# Reshaping a nanobody against an archaeal protein

A histidine, the first in an HExxH motif typical of metallopeptidases, sat on a helix in the site we will follow. It belonged to our target, a putative phage metallopeptidase domain-containing protein from Archaea.

The target: MIEYFPADDIKNRVDEIIDLLMFDHVRAGNVYCVRSRGSQSRRTIARIHGLGRIWQLAMKIDATYIIEVISEQFDPLGKEGQDRVLVHELLHIPHGFQGGFRHHKDHVTRENVDVWFKRLLEKRRELGRLRKD

The starting nanobody: QVQLVESGGGLVQPGGSLRLSCAASGFTIRSTNTYWVRQAPGKGPEWLSHMEPDGGDTKYTDSVKGRFTISRDNAKNTLYLQMNSLKPDDTAVYYCVALYEGEPPESYWGQGTQVTVSS

The predicted pose of the binder on its target:
């Protein structure tokens, strides 16, 4: 049985990435993070869930995304592996922020994730220099 | 297609050494987060060591730090684990694992190689 848990630590990391990469189209208050446990797959690391338009209408809420990390596969990856996975999941969020997903062919590829991850590292280094004066 | 093939396992006496190899195909190991993971009978996976891409860090869990060394040969597209001062508690199936950031991002595992440390 798969169980879900709050993931405030992942949420903090996701918010940092959104800010540093200037994902202005991502409404951080409408992106939630959870962990799951009990998956039997050792391949799947994370999923992104979007709230479909029918749910948004019926419940009178805005578009919302959930990033799920599968603890058994995500937690041991180390900071670099984890950051790459989180960047990957965020790249699925389209500029309209409407509850759908970007087409993977043009926006969510291994090469594109690598480009954005390297930008994240650059932004962290710049921030570190500014804080140290 | 992504493939990982481990080799170099076997039977060794306590205090002995082994070198494990992991041949990768279908992706470039230099640009990939790669790991050594072991699983002893009746136990969950233990993630031992991490090789970051390019010139990044190597990391080890406390139980193997100082005894095991992860390394990479980019020309052969191969990951290595040098295991020294082996103990009976090191007995396990050893896997190499690659974080392949395709669609979706996945952990790819080899078939594993058995290491047995016994008198």
């Amino acid at each position: 049985m798969i169980e879900y848990f709050p993931a405030d630590d992942i949420k903090n990391r996701v918010d940092e990435i959104i800010d540093l990469l200037m994902f202005d189209h991502v409404r951080a208050g409408n992106v939630y993070c959870v962990r799951s446990r009990g998956s039997q797959s050792r391949r799947t690391i994370a999923r992104i869930h979007g709230l479909g338009r029918i749910w948004q209408l019926a419940m009178k809420i805005d578009a919302t995304y959930i990033i799920e990390v599968i603890s058994e596969q995500f937690d041991p990856l180390g900071k670099e592996g984890q950051d790459r996975v989180l960047v990957h999941e965020l790249l699925h969020i389209p500029h309209g922020f409407q509850g759908g997903f970007r087409h993977h062919k043009d926006h969510v590829t291994r090469e594109n994730v690598d480009v954005w991850f390297k930008r994240l590292l650059e932004k962290r280094r710049e921030l570190g220099r500014l804080r140290k004066d | 297609q992504v493939q990982l093939v481990e080799s170099g396992g076997g039977l060794v006496q306590p205090g002995g050494s082994l070198r494990l190899s992991c041949a990768a195909s279908g992706f470039t190991i230099r640009s990939t987060n790669t790991y050594w993971v072991r699983q002893a009978p009746g136990k969950g996976p233990e993630w031992l060591s991490h090789m970051e891409p390019d010139g990044g860090d190597t990391k080890y869990t406390d139980s193997v730090k100082g005894r095991f060394t992860i390394s990479r040969d980019n020309a052969k597209n191969t990951l290595y684990l040098q295991m020294n001062s082996l103990k009976p508690d090191d007995t396990a199936v050893y896997y190499c694992v690659a974080l392949y950031e395709g669609e979706p991002p996945e952990s790819y595992w080899g078939q594993g190689t058995q290491v047995t440390v016994s008198s």

Every structure was modelled, and every binding effect was predicted from those models rather than measured. Numbering ran sequentially along each chain, without an antibody scheme.

At the start, the binder's CDR1 hydrogen-bonded to target Arg110, its framework rested on target Pro76 and Leu77, and its CDR3 stretched from target Arg43 to Arg84, His88 and His92. A script chose the mutations, applying each set to the best design so far, the reference.

## E101Y, E103D and S107A

Carrying E101Y, E103D and S107A, the binder was predicted to be weaker than the reference. Its Tyr101 and Ala107 gained packing as the pose shifted, but position 101 lost its salt bridge to target Arg84, and the shorter Asp103 lacked the hydrogen bond to target His92. Those polar losses may have outweighed the gains.

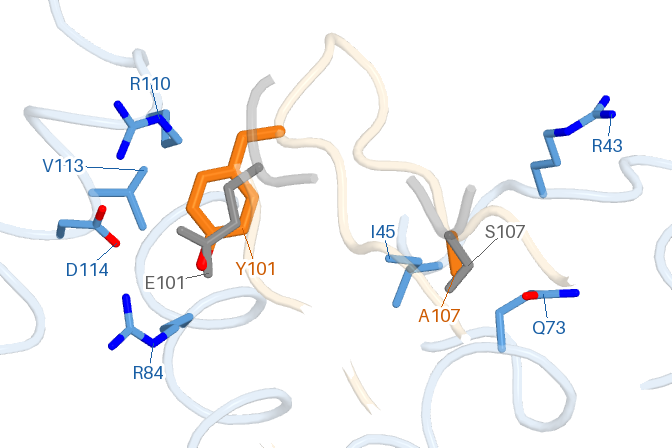
E101Y and S107A near target Ile45 and Arg84, with old side chains gray, new ones orange and target residues blue. In every panel, a dashed line is a polar contact in that particular model; a bond that most other predictions lack is treated as absent in the text.

## T32Y and Y100D

With T32Y and Y100D applied, modelled binding weakened sharply. Both original residues had touched target Arg110, Thr32 by hydrogen bonding and Tyr100 by packing. No reliable pose emerged to show what replaced those contacts.

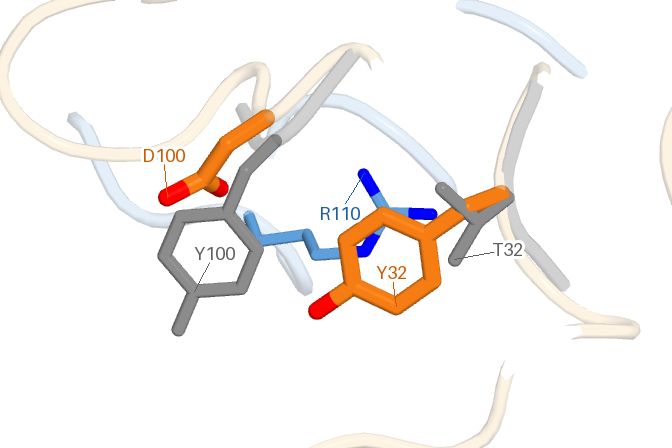
T32Y and Y100D beside target Arg110.

## T28G, S31F and T32L

T28G, S31F and T32L were expected to lower affinity greatly. Binder Thr28 had grazed target Arg110, while Thr32 and the Ser31 backbone had hydrogen-bonded to it. Greasy replacements may have suited that charged neighbor poorly, though their placement was uncertain.

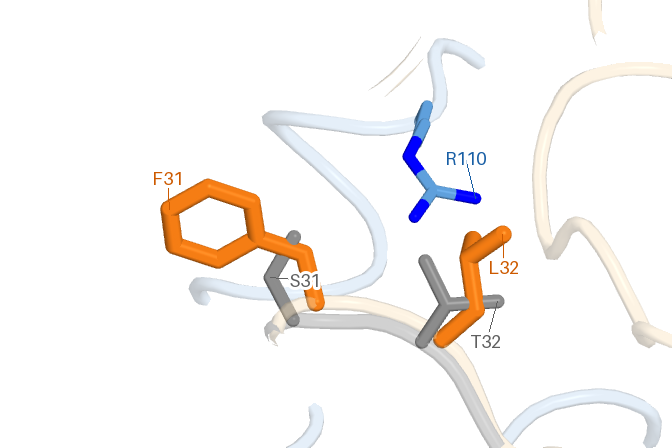
S31F and T32L, laid onto the reference pose near target Arg110.

## L99V and P105L

There was reason to expect that L99V and P105L made binding stronger, and this design became the reference. As the pose shifted, binder position 99 moved from target Gly81 and Val85 to Ile45 and Leu77. Binder Leu105 kept proline's contacts with target Val85 and His88, adding packing and a backbone hydrogen bond with Ile45. Unlike proline, leucine has a backbone NH to donate, a plausible advantage, although neither mutation was tested alone.

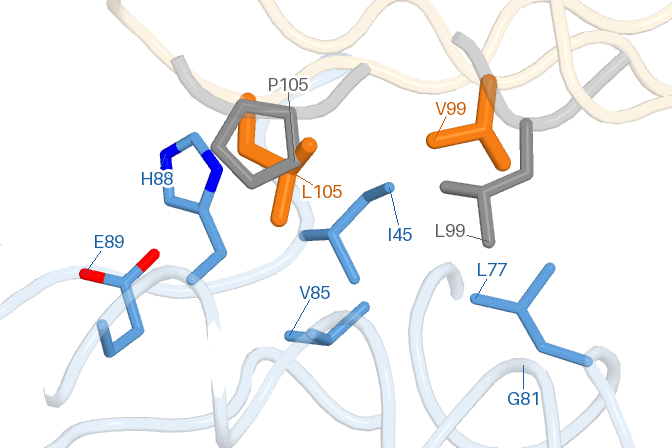
L99V and P105L among target Ile45, Leu77, Val85 and His88.

## E101H, P104I and S107P

Modelling suggested that E101H, P104I and S107P loosened binding severely. Binder Glu101 had rested on target Arg110, Pro104 had brushed target Thr44, and Ser107 had paired backbones with target Arg43. Proline could have disrupted that pairing, but there was no dependable structure to check.

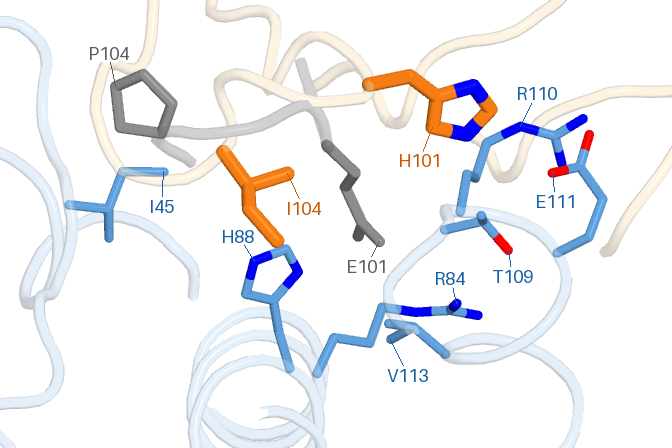
E101H and P104I, laid onto the reference pose near target Ile45, His88 and Arg110.

## S31Y and E106F

Computationally, the binder carrying S31Y and E106F bound very unfavorably compared with the reference. Its Ser31 backbone had bonded to target Arg110, and its Glu106 had lain against target Arg43. The new pose was unresolved, but removing an acid beside arginine may have hurt.

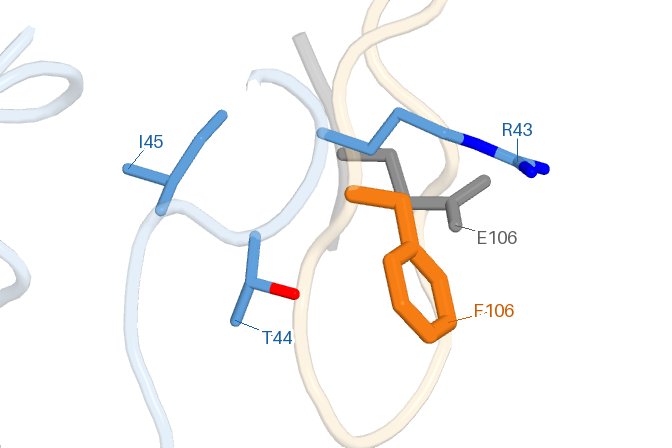
E106F beside target Arg43, Thr44 and Ile45.

## S31I, P104G and Y108W

Carrying S31I, P104G and Y108W, the binder was predicted to be far weaker. The original residues had met target Arg110, Thr44 and Arg43, respectively. Added bulk or a floppier loop might have been responsible, but the binder could not be placed reliably.

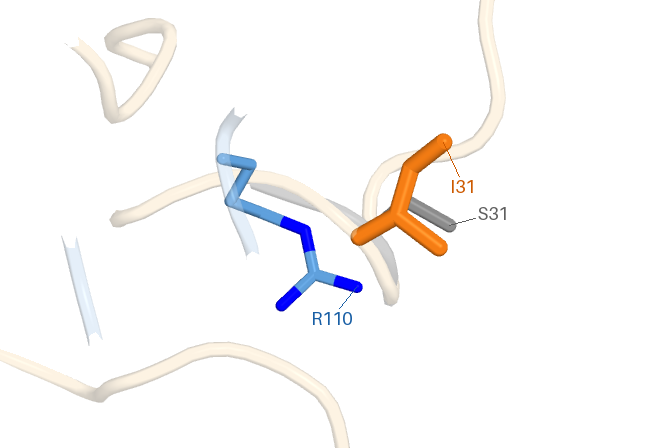
S31I, laid onto the reference pose beside target Arg110.

## P53R and Y108F

When P53R and Y108F were applied, computed binding fell steeply, leaving no trustworthy pose. Binder Pro53 had leaned on target Arg110, so an arginine there plausibly brought like charges together. Binder Tyr108, which had rested against target Arg43, also lost its hydroxyl.

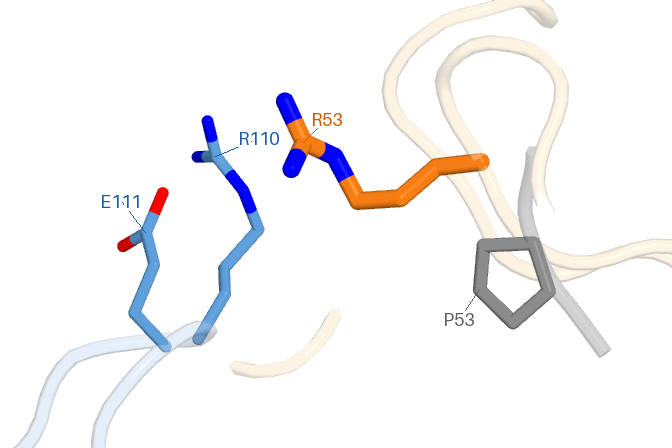
P53R near target Arg110 and Glu111.

## S31D and N33H

S31D and N33H were expected to lower affinity. Binder position 31 kept its backbone hydrogen bond to target Arg110, and position 33 still touched target Arg84. The cost perhaps arose nearby, where binder Glu52 lost its salt bridge to Arg84, although it also escaped neighboring acids.

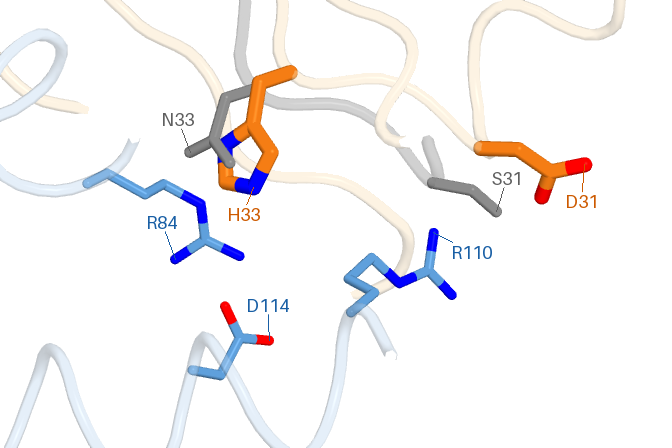
S31D and N33H near target Arg84, Arg110 and Asp114.

## S31D, N33H and E101Y

There was reason to expect stronger binding from S31D, N33H and E101Y, and all three were carried forward. Binder Asp31 now only grazed target Arg110, while His33 stayed on target Arg84. Position 101 left Arg110 to settle its new ring against target Arg84, Val85 and Val113.

Notice that only E101Y separated this design from the previous one, so tyrosine earned the credit here, probably by covering nonpolar surface. It had also appeared in the unsuccessful first design, so its surroundings seemed to matter.

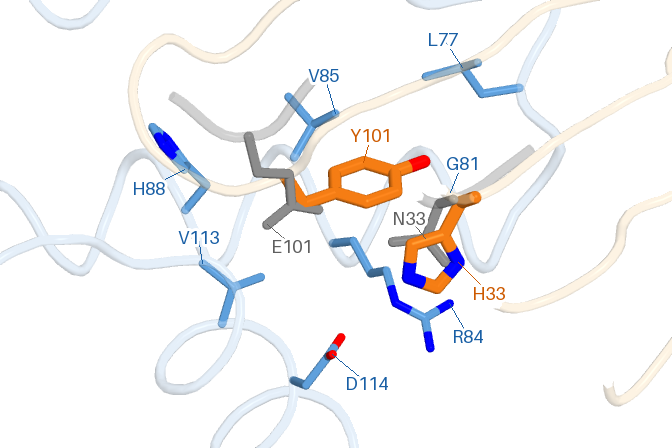
E101Y and N33H among target Arg84, Val85 and Val113.

## L105E and Y108D

Modelling suggested that L105E and Y108D loosened binding drastically, and it yielded no credible pose. Binder Leu105 had nestled among target Ile45, Val85 and His88, where burying a charge would likely be costly. Y108D also removed the ring lying against target Arg43.

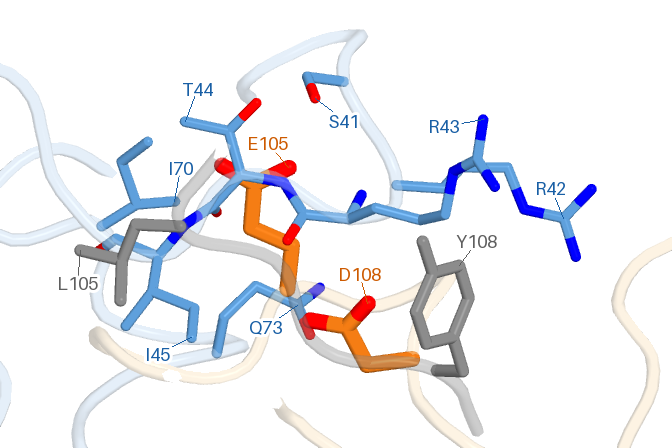
L105E and Y108D, laid onto the reference pose near target Arg43 and Ile45.

## T32Y and Y100D

Computationally, the binder carrying T32Y and Y100D bound favorably this time, and it became the reference. Position 32 had no stable target contact before or after, and Asp100 merely skimmed target Arg110, where tyrosine had packed. Those contacts did not explain the gain.

Elsewhere, binder Tyr101 took over from Gly102 in hydrogen-bonding through its backbone to target His88, and binder Leu105 reached target Glu89. Recall that this pair had fared very badly at the start, perhaps because Thr32 then still had a hydrogen bond to lose.

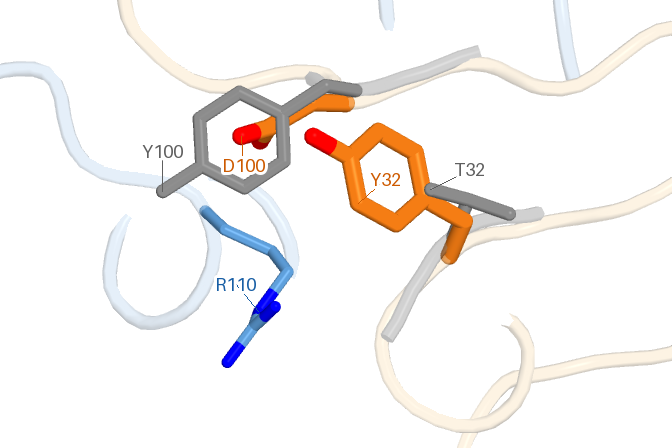
Y100D and T32Y with target Arg110.

## K59E and Y101M

Carrying K59E and Y101M, the binder was predicted to be weaker than the reference. Its Lys59 had formed a salt bridge with target Glu80, and Glu59 put a like charge there instead. Binder Met101 retained contact with target Arg84, Val85 and His88, making charge reversal the likelier cause, though it was not isolated.

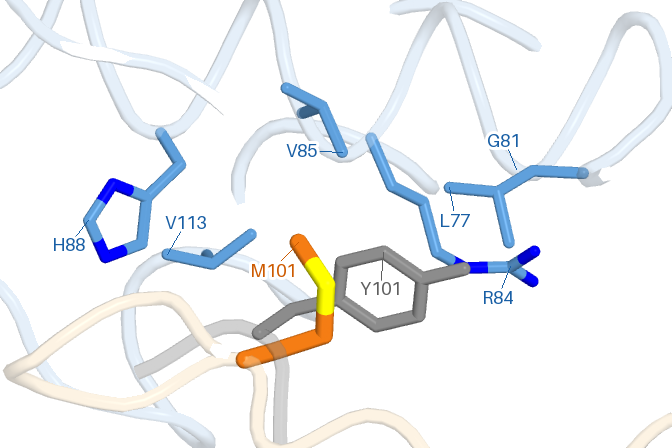
Y101M among target Arg84, Val85 and His88.

## E52Q and G102N

With E52Q and G102N applied, modelled binding weakened greatly. Binder Asn102 gained hydrogen bonds to the target backbone at Thr109, Arg110 and Val113. However, neutral Gln52 lost the salt bridge to target Arg84, and binder Leu105 lost its backbone pairing with target Ile45. The new bonds apparently could not compensate.

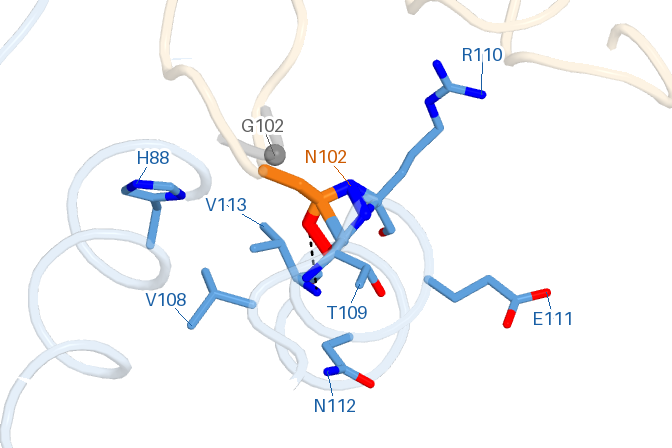
G102N near target His88, Thr109, Arg110 and Val113.

## K59L, Y101R and E103L

K59L, Y101R and E103L were expected to lower affinity sharply. They replaced the lysine paired with target Glu80, the ring against target Arg84, and the glutamate bonded to target His88 and His92. Any of these losses could have mattered, and the new arrangement remained uncertain.

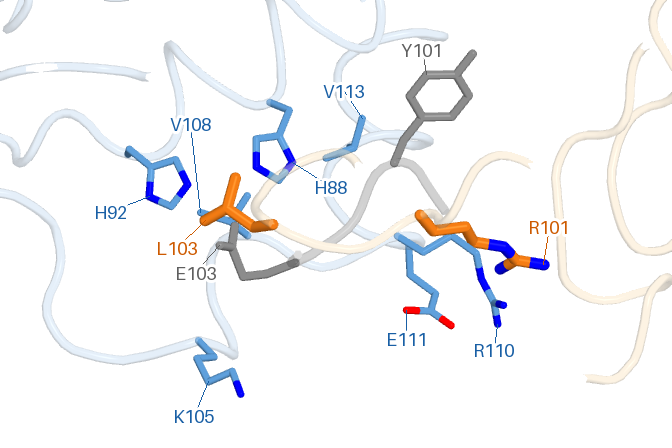
Y101R and E103L, laid onto the reference pose near target His88, His92 and Arg110.

## E103G and P104N

There was reason to expect much weaker binding from E103G and P104N. Binder position 103 traded its hydrogen bonds with target His88 and His92 for backbone bonds to target His104 and Val108. Binder Asn104 only brushed the target, where proline had made no steady contact. Losing glutamate's hold on the histidines seemed the likeliest explanation.

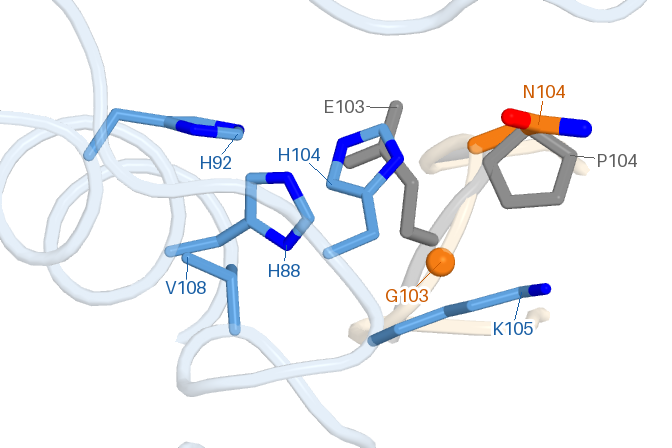
E103G and P104N near target His88, His92, His104 and Val108.

## The design carrying S31D, T32Y, N33H, L99V, Y100D, E101Y and P105L

The best design overall combined these seven mutations. It had a confidently modelled interface and was predicted to bind far better than the start.

Its sequence: QVQLVESGGGLVQPGGSLRLSCAASGFTIRDYHTYWVRQAPGKGPEWLSHMEPDGGDTKYTDSVKGRFTISRDNAKNTLYLQMNSLKPDDTAVYYCVAVDYGEPLESYWGQGTQVTVSS

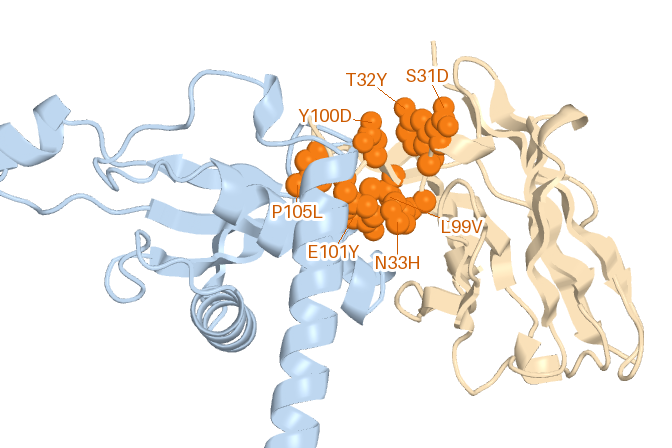
The whole final complex, with the target pale blue, the binder pale orange and the mutated side chains as orange spheres.

So what did this target want? In CDR3, the predictions favored a nonpolar center: Val99 and Leu105 against target Ile45, and Tyr101 across target Arg84 and Val85. The backbones of binder Leu105 and Ser107 paired with target Ile45 and Arg43, while the framework covered target Pro76 and Leu77.

Around that center, they favored matched polar partners: binder Glu52 for target Arg84, binder Lys59 for target Glu80, and binder Glu103 for target His88 and His92.

They disfavored designs that removed those partners or introduced a charge at binder position 105, proline at 107, arginine at 53 or a bulky hydrophobe at 31. Each warning came from grouped mutations, and the same group could fare differently once the interface around it had changed.